User: How does this nanobody sit on its target, a putative acetyltransferase from Pseudoxanthomonas?

Target: MPTLRLYRPDDASTLADLYARSVVHYGPRAYTAVQVSAWAATATLEGTEARCIDGRHVLVAQDADGSVLGFGDMEDDGHLDFLYIAPEAEGMRLGSLLYAALEAHALHLHVPRIFVEASELSRPLFERRGFLMLGRNDLSLGGVAIHNYRMEKRLPE

Starting design: EVQLVESGGGLVQPGGSLRLSCAASGFTISDKDMSWVRQAPGKGLEWIGRINSDGSTKYNPSLKSLVTISRDNSKNTLYLQMNSLRAEDTATYYCATFGSIFRDKDAMDYWGQGTTVTVSS

This is the structural model for those sequences.
Amino acid sequence: MPTLRLYRPDDASTLADLYARSVVHYGPRAYTAVQVSAWAATATLEGTEARCIDGRHVLVAQDADGSVLGFGDMEDDGHLDFLYIAPEAEGMRLGSLLYAALEAHALHLHVPRIFVEASELSRPLFERRGFLMLGRNDLSLGGVAIHNYRMEKRLPE
Amino acid sequence: EVQLVESGGGLVQPGGSLRLSCAASGFTISDKDMSWVRQAPGKGLEWIGRINSDGSTKYNPSLKSLVTISRDNSKNTLYLQMNSLRAEDTATYYCATFGSIFRDKDAMDYWGQGTTVTVSS
């Protein structure tokens, strides 16, 4: 059974690699090859490390032999920016495991809501978790047009 | 064009103080969360802290008593005040803004070139 732990500085390259591999594996299910390439290109070591060390809450899912299978985060304002599962961990319900722990942290922070920019791939997970659609977000990654969905879940207060 | 230019680095003695500046152009710094990050020789990045667009600050707990981040919106300039400097504070210091890759229409990370601080007796 995978366990969750906090991010450690030694994780940076592994998480950047996992991010890129996850996008390449899952992304073609809903996005074009050009879009997937543009999305995967955002998974730089420097950009991933900088975000993981900026004071946000970062959880890493790992198996008993130490293999990193996924990660996710929660920023102080309730923004969930990362939720990525390794291709080899598909079907292990790690997205649900990570999300539940991240929601618990958001409740501890007493933020009024959790909010996300859900891809076509992650949108069903957030819908099942009670998130409401706020609108479609059209953006550009390196000149490549791509979309996601702004979604939020209000928390008890 | 977005540009961040750090200045104010140099040689300083242990126990000393130093204020670094980061001049921003191509955007208004009060519209963004602005961070200071450092990298000691041969080490990974270390986040120092952030000033959010609303003016609130957050600091790396291990550095909180030693640093203060502020800004002057009229000069579009970010500041890092450092006190009680020690040899382990020797590093290249960067200002940066980290876009949300999927919130902003054209989300790009922007980094300055860095300014080097050497703490040596």
């Amino acid at each position: 059974m995978p366990t969750l732990r906090l991010y450690r500085p030694d994780d940076a390259s592994t998480l950047a690699d996992l991010y890129a591999r996850s996008v390449v594996h899952y992304g073609p299910r809903a996005y074009t090859a050009v879009q997937v390439s543009a999305w995967a290109a955002t998974a730089t070591l420097e950009g991933t490390e900088a975000r993981c060390i900026d004071g946000r809450h970062v959880l890493v899912a790992q198996d008993a032999d130490g293999s990193v299978l996924g990660f996710g985060d929660m920023e102080d304002d309730g923004h969930l920016d990362f939720l990525y599962i390794a291709p080899e961990a598909e079907g292990m319900r790690l997205g649900s495991l990570l999300y539940a722990a991240l929601e618990a942290h958001a409740l501890h922070l007493h933020v009024p809501r959790i909010f996300v920019e859900a891809s076509e791939l992650s949108r069903p997970l957030f819908e099942r978790r009670g998130f409401l659609m706020l609108g479609r977000n059209d953006l550009s990654l390196g000149g490549v047009a791509i979309h996601n969905y702004r979604m939020e879940k209000r928390l008890p207060e | 064009e977005v540009q961040l230019v750090e200045s104010g680095g140099g040689l300083v003695q242990p126990g000393g103080s130093l204020r670094l500046s980061c001049a921003a152009s191509g955007f208004t710094i009060s519209d963004k969360d602005m961070s200071w990050v450092r990298q000691a020789p041969g080490k990974g990045l270390e986040w120092i802290g952030r000033i959010n667009s609303d003016g609130s600050t957050k600091y790396n707990p291990s550095l909180k008593s030693l640093v203060t981040i502020s800004r002057d919106n009229s000069k579009n300039t970010l500041y890092l005040q450092m006190n009680s400097l020690r040899a382990e504070d020797t590093a290249t210091y960067y200002c940066a803004t980290f876009g949300s890759i999927f919130r902003d229409k054209d989300a790009m990370d922007y980094w300055g070139q860095g300014t080097t601080v050497t703490v040596s007796s």

Expert: Mostly through CDR3. Numbering sequentially along each chain, the binder's Phe98, Gly99, Ile101 and Asp109 gather around the target's helical Ala50 and Arg51, while its Phe102 and Arg103 reach the target's strand at Glu117. In CDR2, Arg50 and Lys58 pair with the target's Asp54 and Asp76. Framework residues Leu45, Trp47 and Trp111 lean on the helix.

The structures and binding effects here all come from computational models, not measurements. Each variant is compared with the template, the best design so far.

User: What do Ser100Glu, Ile101Val and Phe102Ala do together?

Expert: Predicted affinity is much lower. In the template, Ile101 rests on the target's Thr42 and Arg51, and Phe102 on its Trp39 and Glu117. The variant cannot be placed reliably, but shrinking both probably removes packing, while Glu100 could be repelled by the target's Asp81 and Glu117.

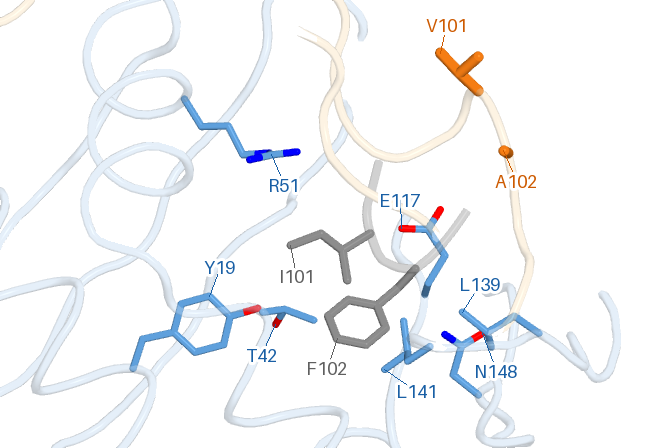
Phe102Ala and Ile101Val overlaid on the template's pose near target Thr42, Arg51 and Glu117, with old side chains gray, new ones orange and target residues blue. Throughout, dashed lines are the polar contacts of just the one model drawn; the text goes by what most predictions agree on, which may be fewer bonds.

User: And Ile101Lys, Phe102Val and Arg103Lys?

Expert: This variant is predicted to bind much more weakly, and its pose is uncertain. It puts a charge in place of a hydrophobic contact, removes an aromatic ring, and replaces the arginine lying against the target's His79, Phe115 and Glu117. Any of these could contribute.

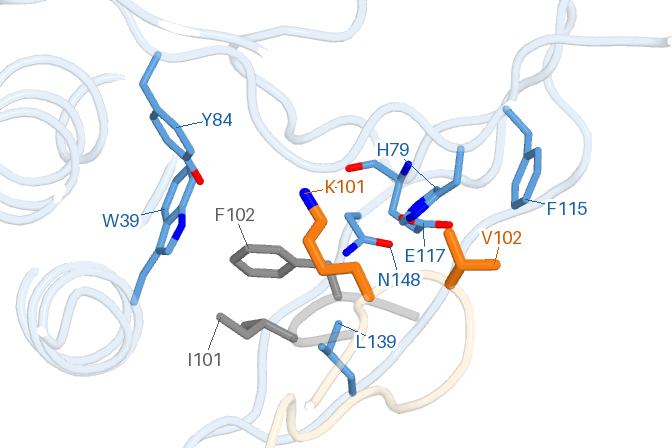
Phe102Val and Ile101Lys overlaid on the template's pose near target Trp39, Phe115 and Glu117.

User: What about Asp109Gln alone?

Expert: Predicted affinity is far lower. The binder's Asp109 forms a salt bridge with the target's Arg51, which neutral glutamine cannot do. No dependable pose emerges, suggesting that this charge pair helps anchor CDR3 to the helix.

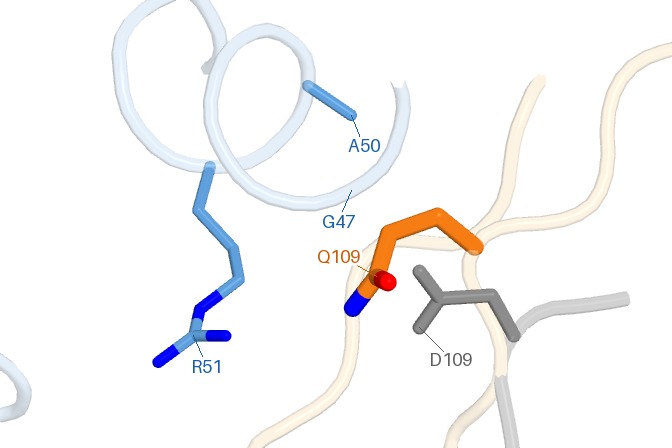
Asp109Gln beside target Gly47, Ala50 and Arg51.

User: How does Arg103Glu with Asp109Tyr fare?

Expert: It is predicted to bind much more weakly, with no settled placement. Tyrosine also gives up the charge facing the target's Arg51, and Glu103 would plausibly bring an acid against the target's Glu117.

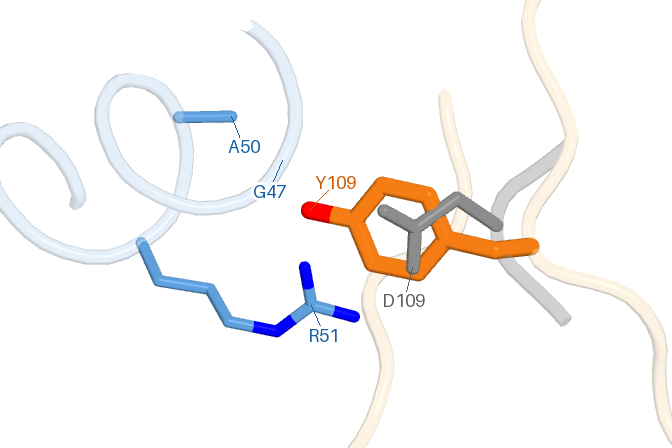
Asp109Tyr overlaid on the template's pose near target Ala50 and Arg51.

User: What happens with Lys58Asn and Phe102Lys?

Expert: Predicted affinity is again much lower. Asparagine cannot keep Lys58's salt bridge to the target's Asp76, and lysine lacks the flat ring that Phe102 sets against the target's Trp39. Either loss may matter, though the new geometry is unresolved.

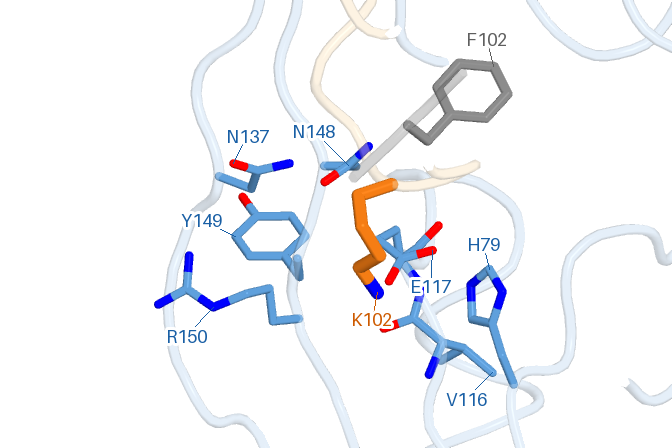
Phe102Lys overlaid on the template's pose near target Glu117, Asn137 and Asn148.

User: And Arg50Asn, Gly99Trp and Ser100His?

Expert: The variant is predicted to bind more weakly. In the template, Arg50 pairs with the target's Asp54, and Gly99's backbone hydrogen-bonds to the target's Arg51. Losing the charge or crowding this close-fitting loop with rings could be responsible, but there is no trustworthy pose to check.

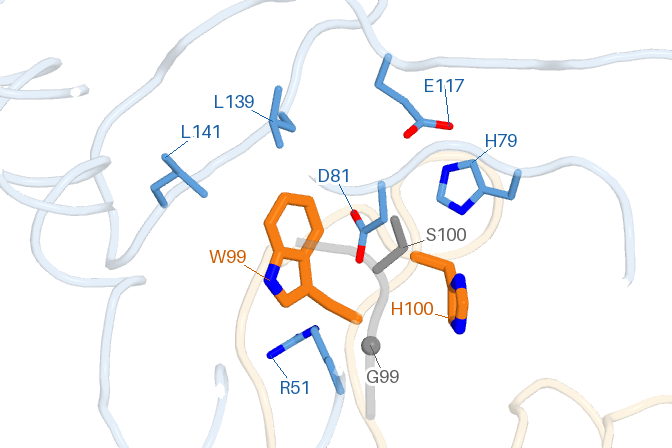
Gly99Trp and Ser100His near target Arg51, His79, Asp81 and Glu117.

User: What about Asn52Arg, Ile101Met and Asp104Tyr?

Expert: This variant is predicted to bind much more tightly and becomes the template. Where Asn52 has no lasting contact, Arg52 forms salt bridges with the target's loop residues Asp76 and Asp77. The flexible Met101 lies against the target's Glu117, Leu139 and Asn148, and Phe102 leaves the target's Trp39 for its Phe115 and Arg150. Tyr104 finds no stable partner, though shedding an acid may suit this acidic surface. No single change can be credited.

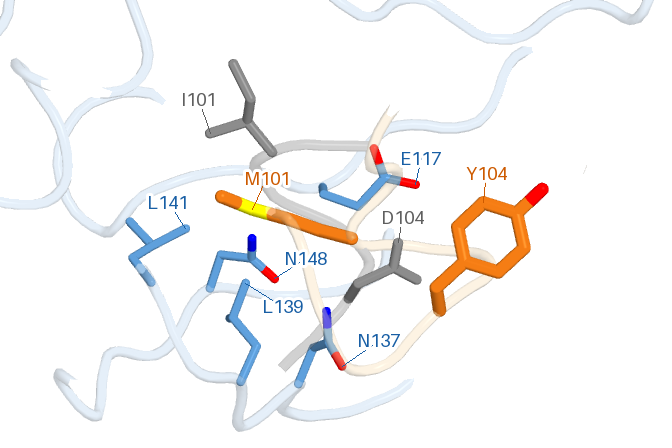
Ile101Met and Asp104Tyr near target Glu117, Leu139 and Asn148, with the old binder overlaid on the new pose.

User: From there, what do Met101Glu and Asp109Lys do?

Expert: They leave predicted affinity far lower and the pose undetermined. Both changes plausibly bring like charges together: the binder's Glu101 by the target's Glu117, and its Lys109 by the target's Arg51, where the template has a salt bridge.

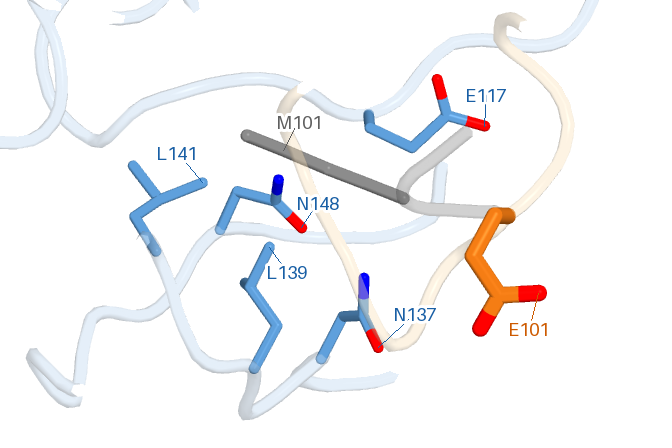
Met101Glu overlaid on the template's pose near target Glu117, Leu139 and Asn148.

User: And Ser53Asp with Thr57Ile?

Expert: Predicted affinity is higher, and both changes carry forward. Neither CDR2 position touches the target consistently, before or after, so the effect may be indirect. Elsewhere, Arg52 gains a salt bridge to the target's Glu75 and Gly99 a backbone hydrogen bond to its Arg56, while Met101 leaves the target's Glu117, Asn137 and Leu139.

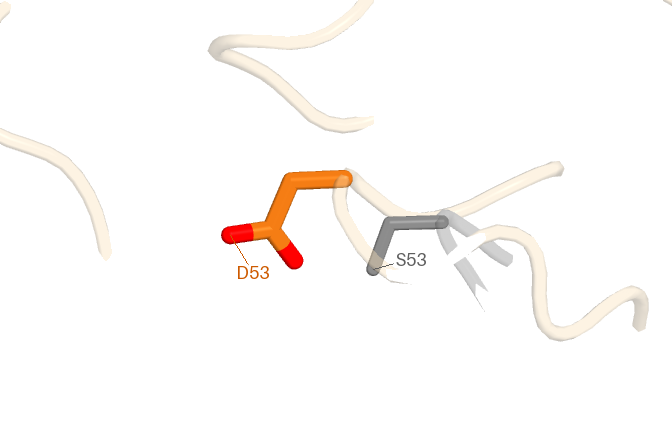
Ser53Asp, with no target residue near enough to draw.

User: What does Phe98Ile do?

Expert: It is predicted to bind much more tightly, giving the next template. Both side chains sit on the target's Ala50 and Arg51, and the binder's Arg103 regains contact with the target's His79. Compact, branched isoleucine may fit the helix better than a ring, though the contacts hardly explain so large a gain.

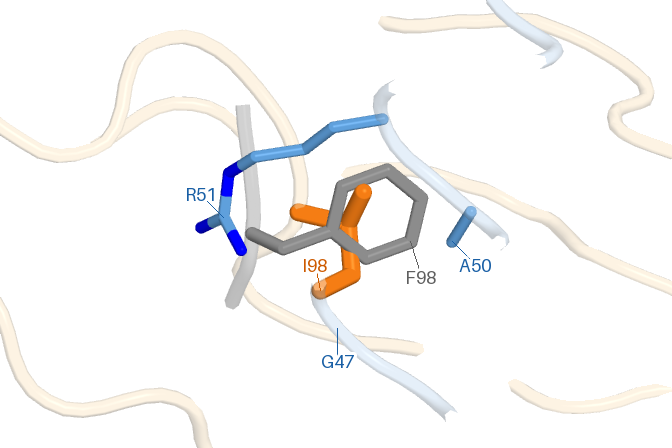
Phe98Ile beside target Gly47, Ala50 and Arg51.

User: How about Ile98His?

Expert: Predicted affinity is much lower. Histidine keeps the packing and even adds hydrogen bonds to the target's Asp54 and Ala50 backbone, but the binder's Phe102 loses hold of the target's Asp81 and Glu117. The new bonds may not repay the cost of burying a polar ring and shifting the loop.

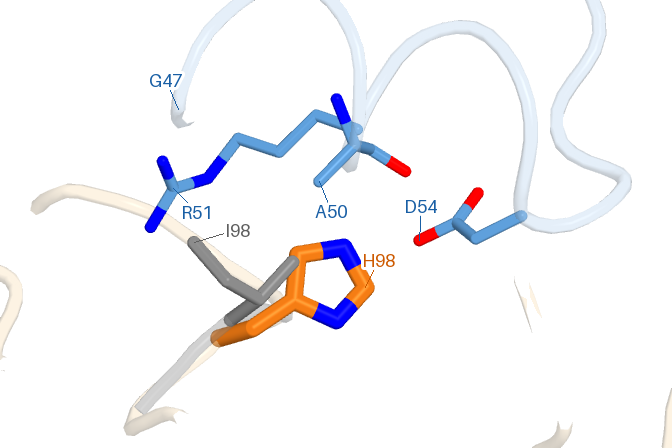
Ile98His beside target Ala50, Arg51 and Asp54.

User: And Ile98Met?

Expert: This too is predicted to bind much more weakly. Methionine still meets the target's Ala50 and Arg51, but Phe102 loses its backbone hydrogen bond to the target's Asp81, and Arg103 comes off the target's His79. Hydrophobicity alone seems insufficient here.

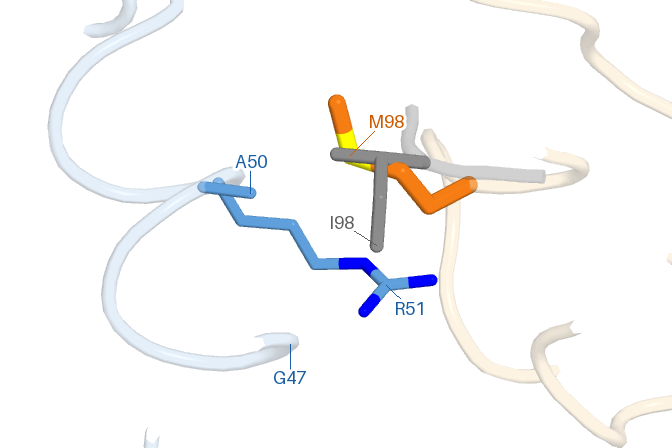
Ile98Met beside target Gly47, Ala50 and Arg51.

User: What happens with Gly99Arg and Ala107Val?

Expert: Predicted affinity ends up far lower. Arg99 keeps the backbone hydrogen bond to the target's Arg51 but not to its Arg56, and may be unwelcome between those positive charges. Val107 touches the target's Leu141 but lacks alanine's backbone pairing with the target's Ser140.

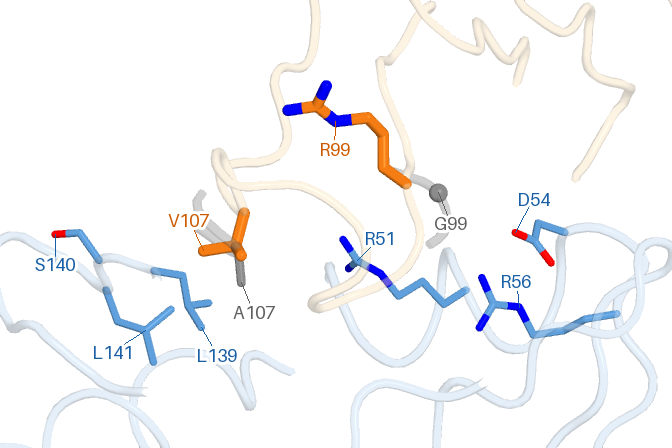
Gly99Arg and Ala107Val near target Arg51, Arg56, Ser140 and Leu141.

User: And Arg52Tyr with Arg103Gln?

Expert: The variant is predicted to bind more weakly. Both arginines pair with the target's Glu75, and Arg103 also with its Asp77. Tyr52 makes no persistent contact, while Gln103 hydrogen-bonds to the target's His79. That probably falls short of replacing positive charge at this acidic loop.

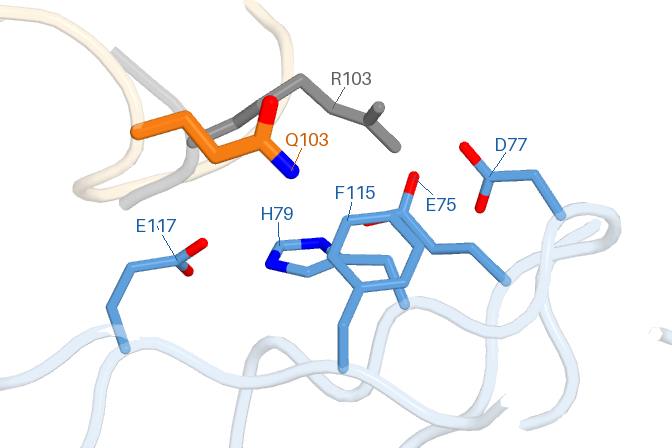
Arg103Gln near target Glu75, Asp77, His79 and Glu117.

User: What about Ile98Leu?

Expert: Predicted affinity is lower, though by less than with histidine or methionine. Leucine stays on the target's Ala50 but loses its Arg51, and Phe102 again parts from the target's Asp81. Since leucine and isoleucine are isomers, branching next to the backbone appears to matter.

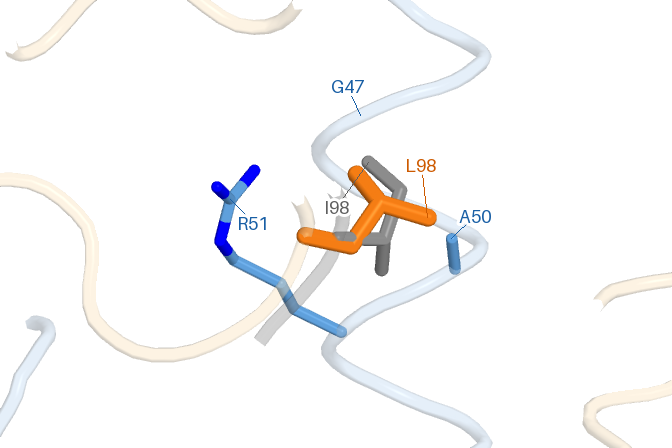
Ile98Leu beside target Gly47, Ala50 and Arg51.

User: How do Ser100Gly and Arg103Trp fare?

Expert: With these, the nanobody is predicted to bind much more weakly and cannot be positioned reliably. Glycine removes the hydroxyl with which Ser100 can hydrogen-bond to the target's Glu75, and may loosen the loop. Bulky, neutral tryptophan cannot form Arg103's salt bridges.

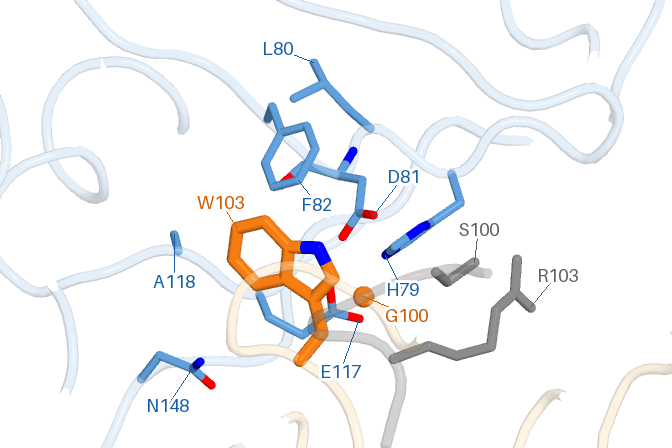
Arg103Trp and Ser100Gly overlaid on the template's pose near target His79, Asp81 and Glu117.

User: And Lys58Glu with Ala107Trp?

Expert: Predicted affinity is lower. Glu58 turns a salt bridge with the target's Asp76 into a likely repulsion. Trp107 reaches the target's Thr42 and Leu141, but gives up the backbone hydrogen bond to its Ser140.

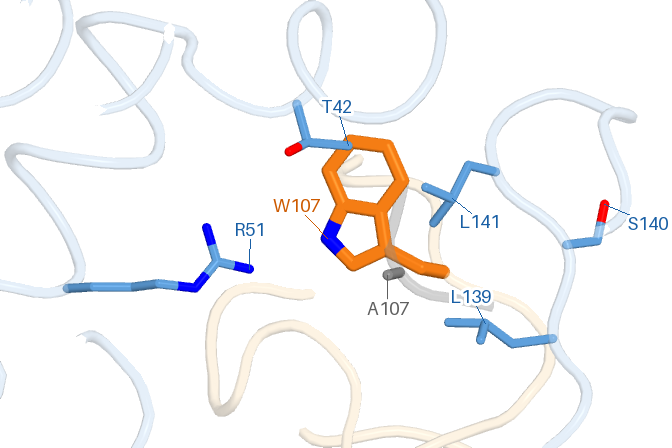
Ala107Trp near target Thr42, Ser140 and Leu141.

User: What about Ile57Thr, Ile98Phe and Ala107Gly?

Expert: This combination is predicted to bind more weakly. Contacts at the changed positions stay the same, yet the binder's Met101, Phe102 and Arg103 lose links to the target's Thr42, Asp81 and Asp77, respectively. That fits the earlier preference for isoleucine over phenylalanine, although the other changes may contribute.

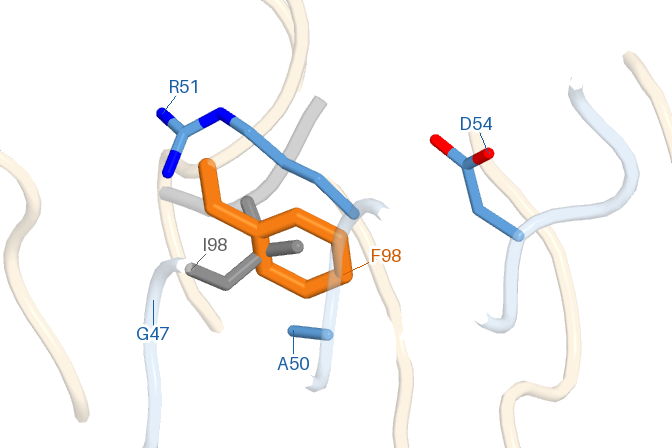
Ile98Phe beside target Ala50, Arg51 and Asp54.

User: Which design comes out best overall?

Expert: The one carrying Asn52Arg, Ser53Asp, Thr57Ile, Phe98Ile, Ile101Met and Asp104Tyr. It is predicted to bind much more tightly than the start, and its interface is modelled with confidence.

Final design: EVQLVESGGGLVQPGGSLRLSCAASGFTISDKDMSWVRQAPGKGLEWIGRIRDDGSIKYNPSLKSLVTISRDNSKNTLYLQMNSLRAEDTATYYCATIGSMFRYKDAMDYWGQGTTVTVSS

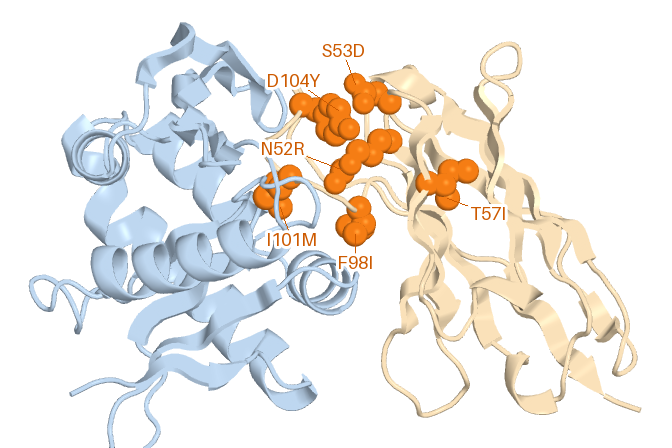
The final complex, with the target pale blue, the binder pale orange and side chains that differ from the start as orange spheres.

User: So what does this target want from a binder?

Expert: At the target's helix around Ala50 and Arg51, the predictions favor isoleucine at binder position 98 and a negative charge at 109, flanked by the framework's Leu45, Trp47 and Trp111. Positions 98 and 109 have the clearest evidence, because single changes isolate them. The rest is inferred from contacts and combined changes.

Facing the target's acidic Glu75, Asp76 and Asp77, they favor positive side chains: the binder's Arg52, Lys58 and Arg103. In the middle of CDR3 they favor sizeable hydrophobic ones, with Met101 finally lying against the target's Tyr19, Thr42, Arg51 and Phe82, and Phe102 against its Phe82 and Glu117. Small residues seem to suit binder positions 99, 100 and 107. The backbones of the binder's Lys105 and Ala107 pair with the target's Ser140, while Met108 covers the target's Leu141.

The predictions argue against neutralizing or reversing the paired charges, shrinking or charging binder positions 101 and 102, and adding bulk where the backbone approaches the target. At binder position 98, avoid rings and even leucine or methionine, since shape there appears to count for more than added hydrogen bonds.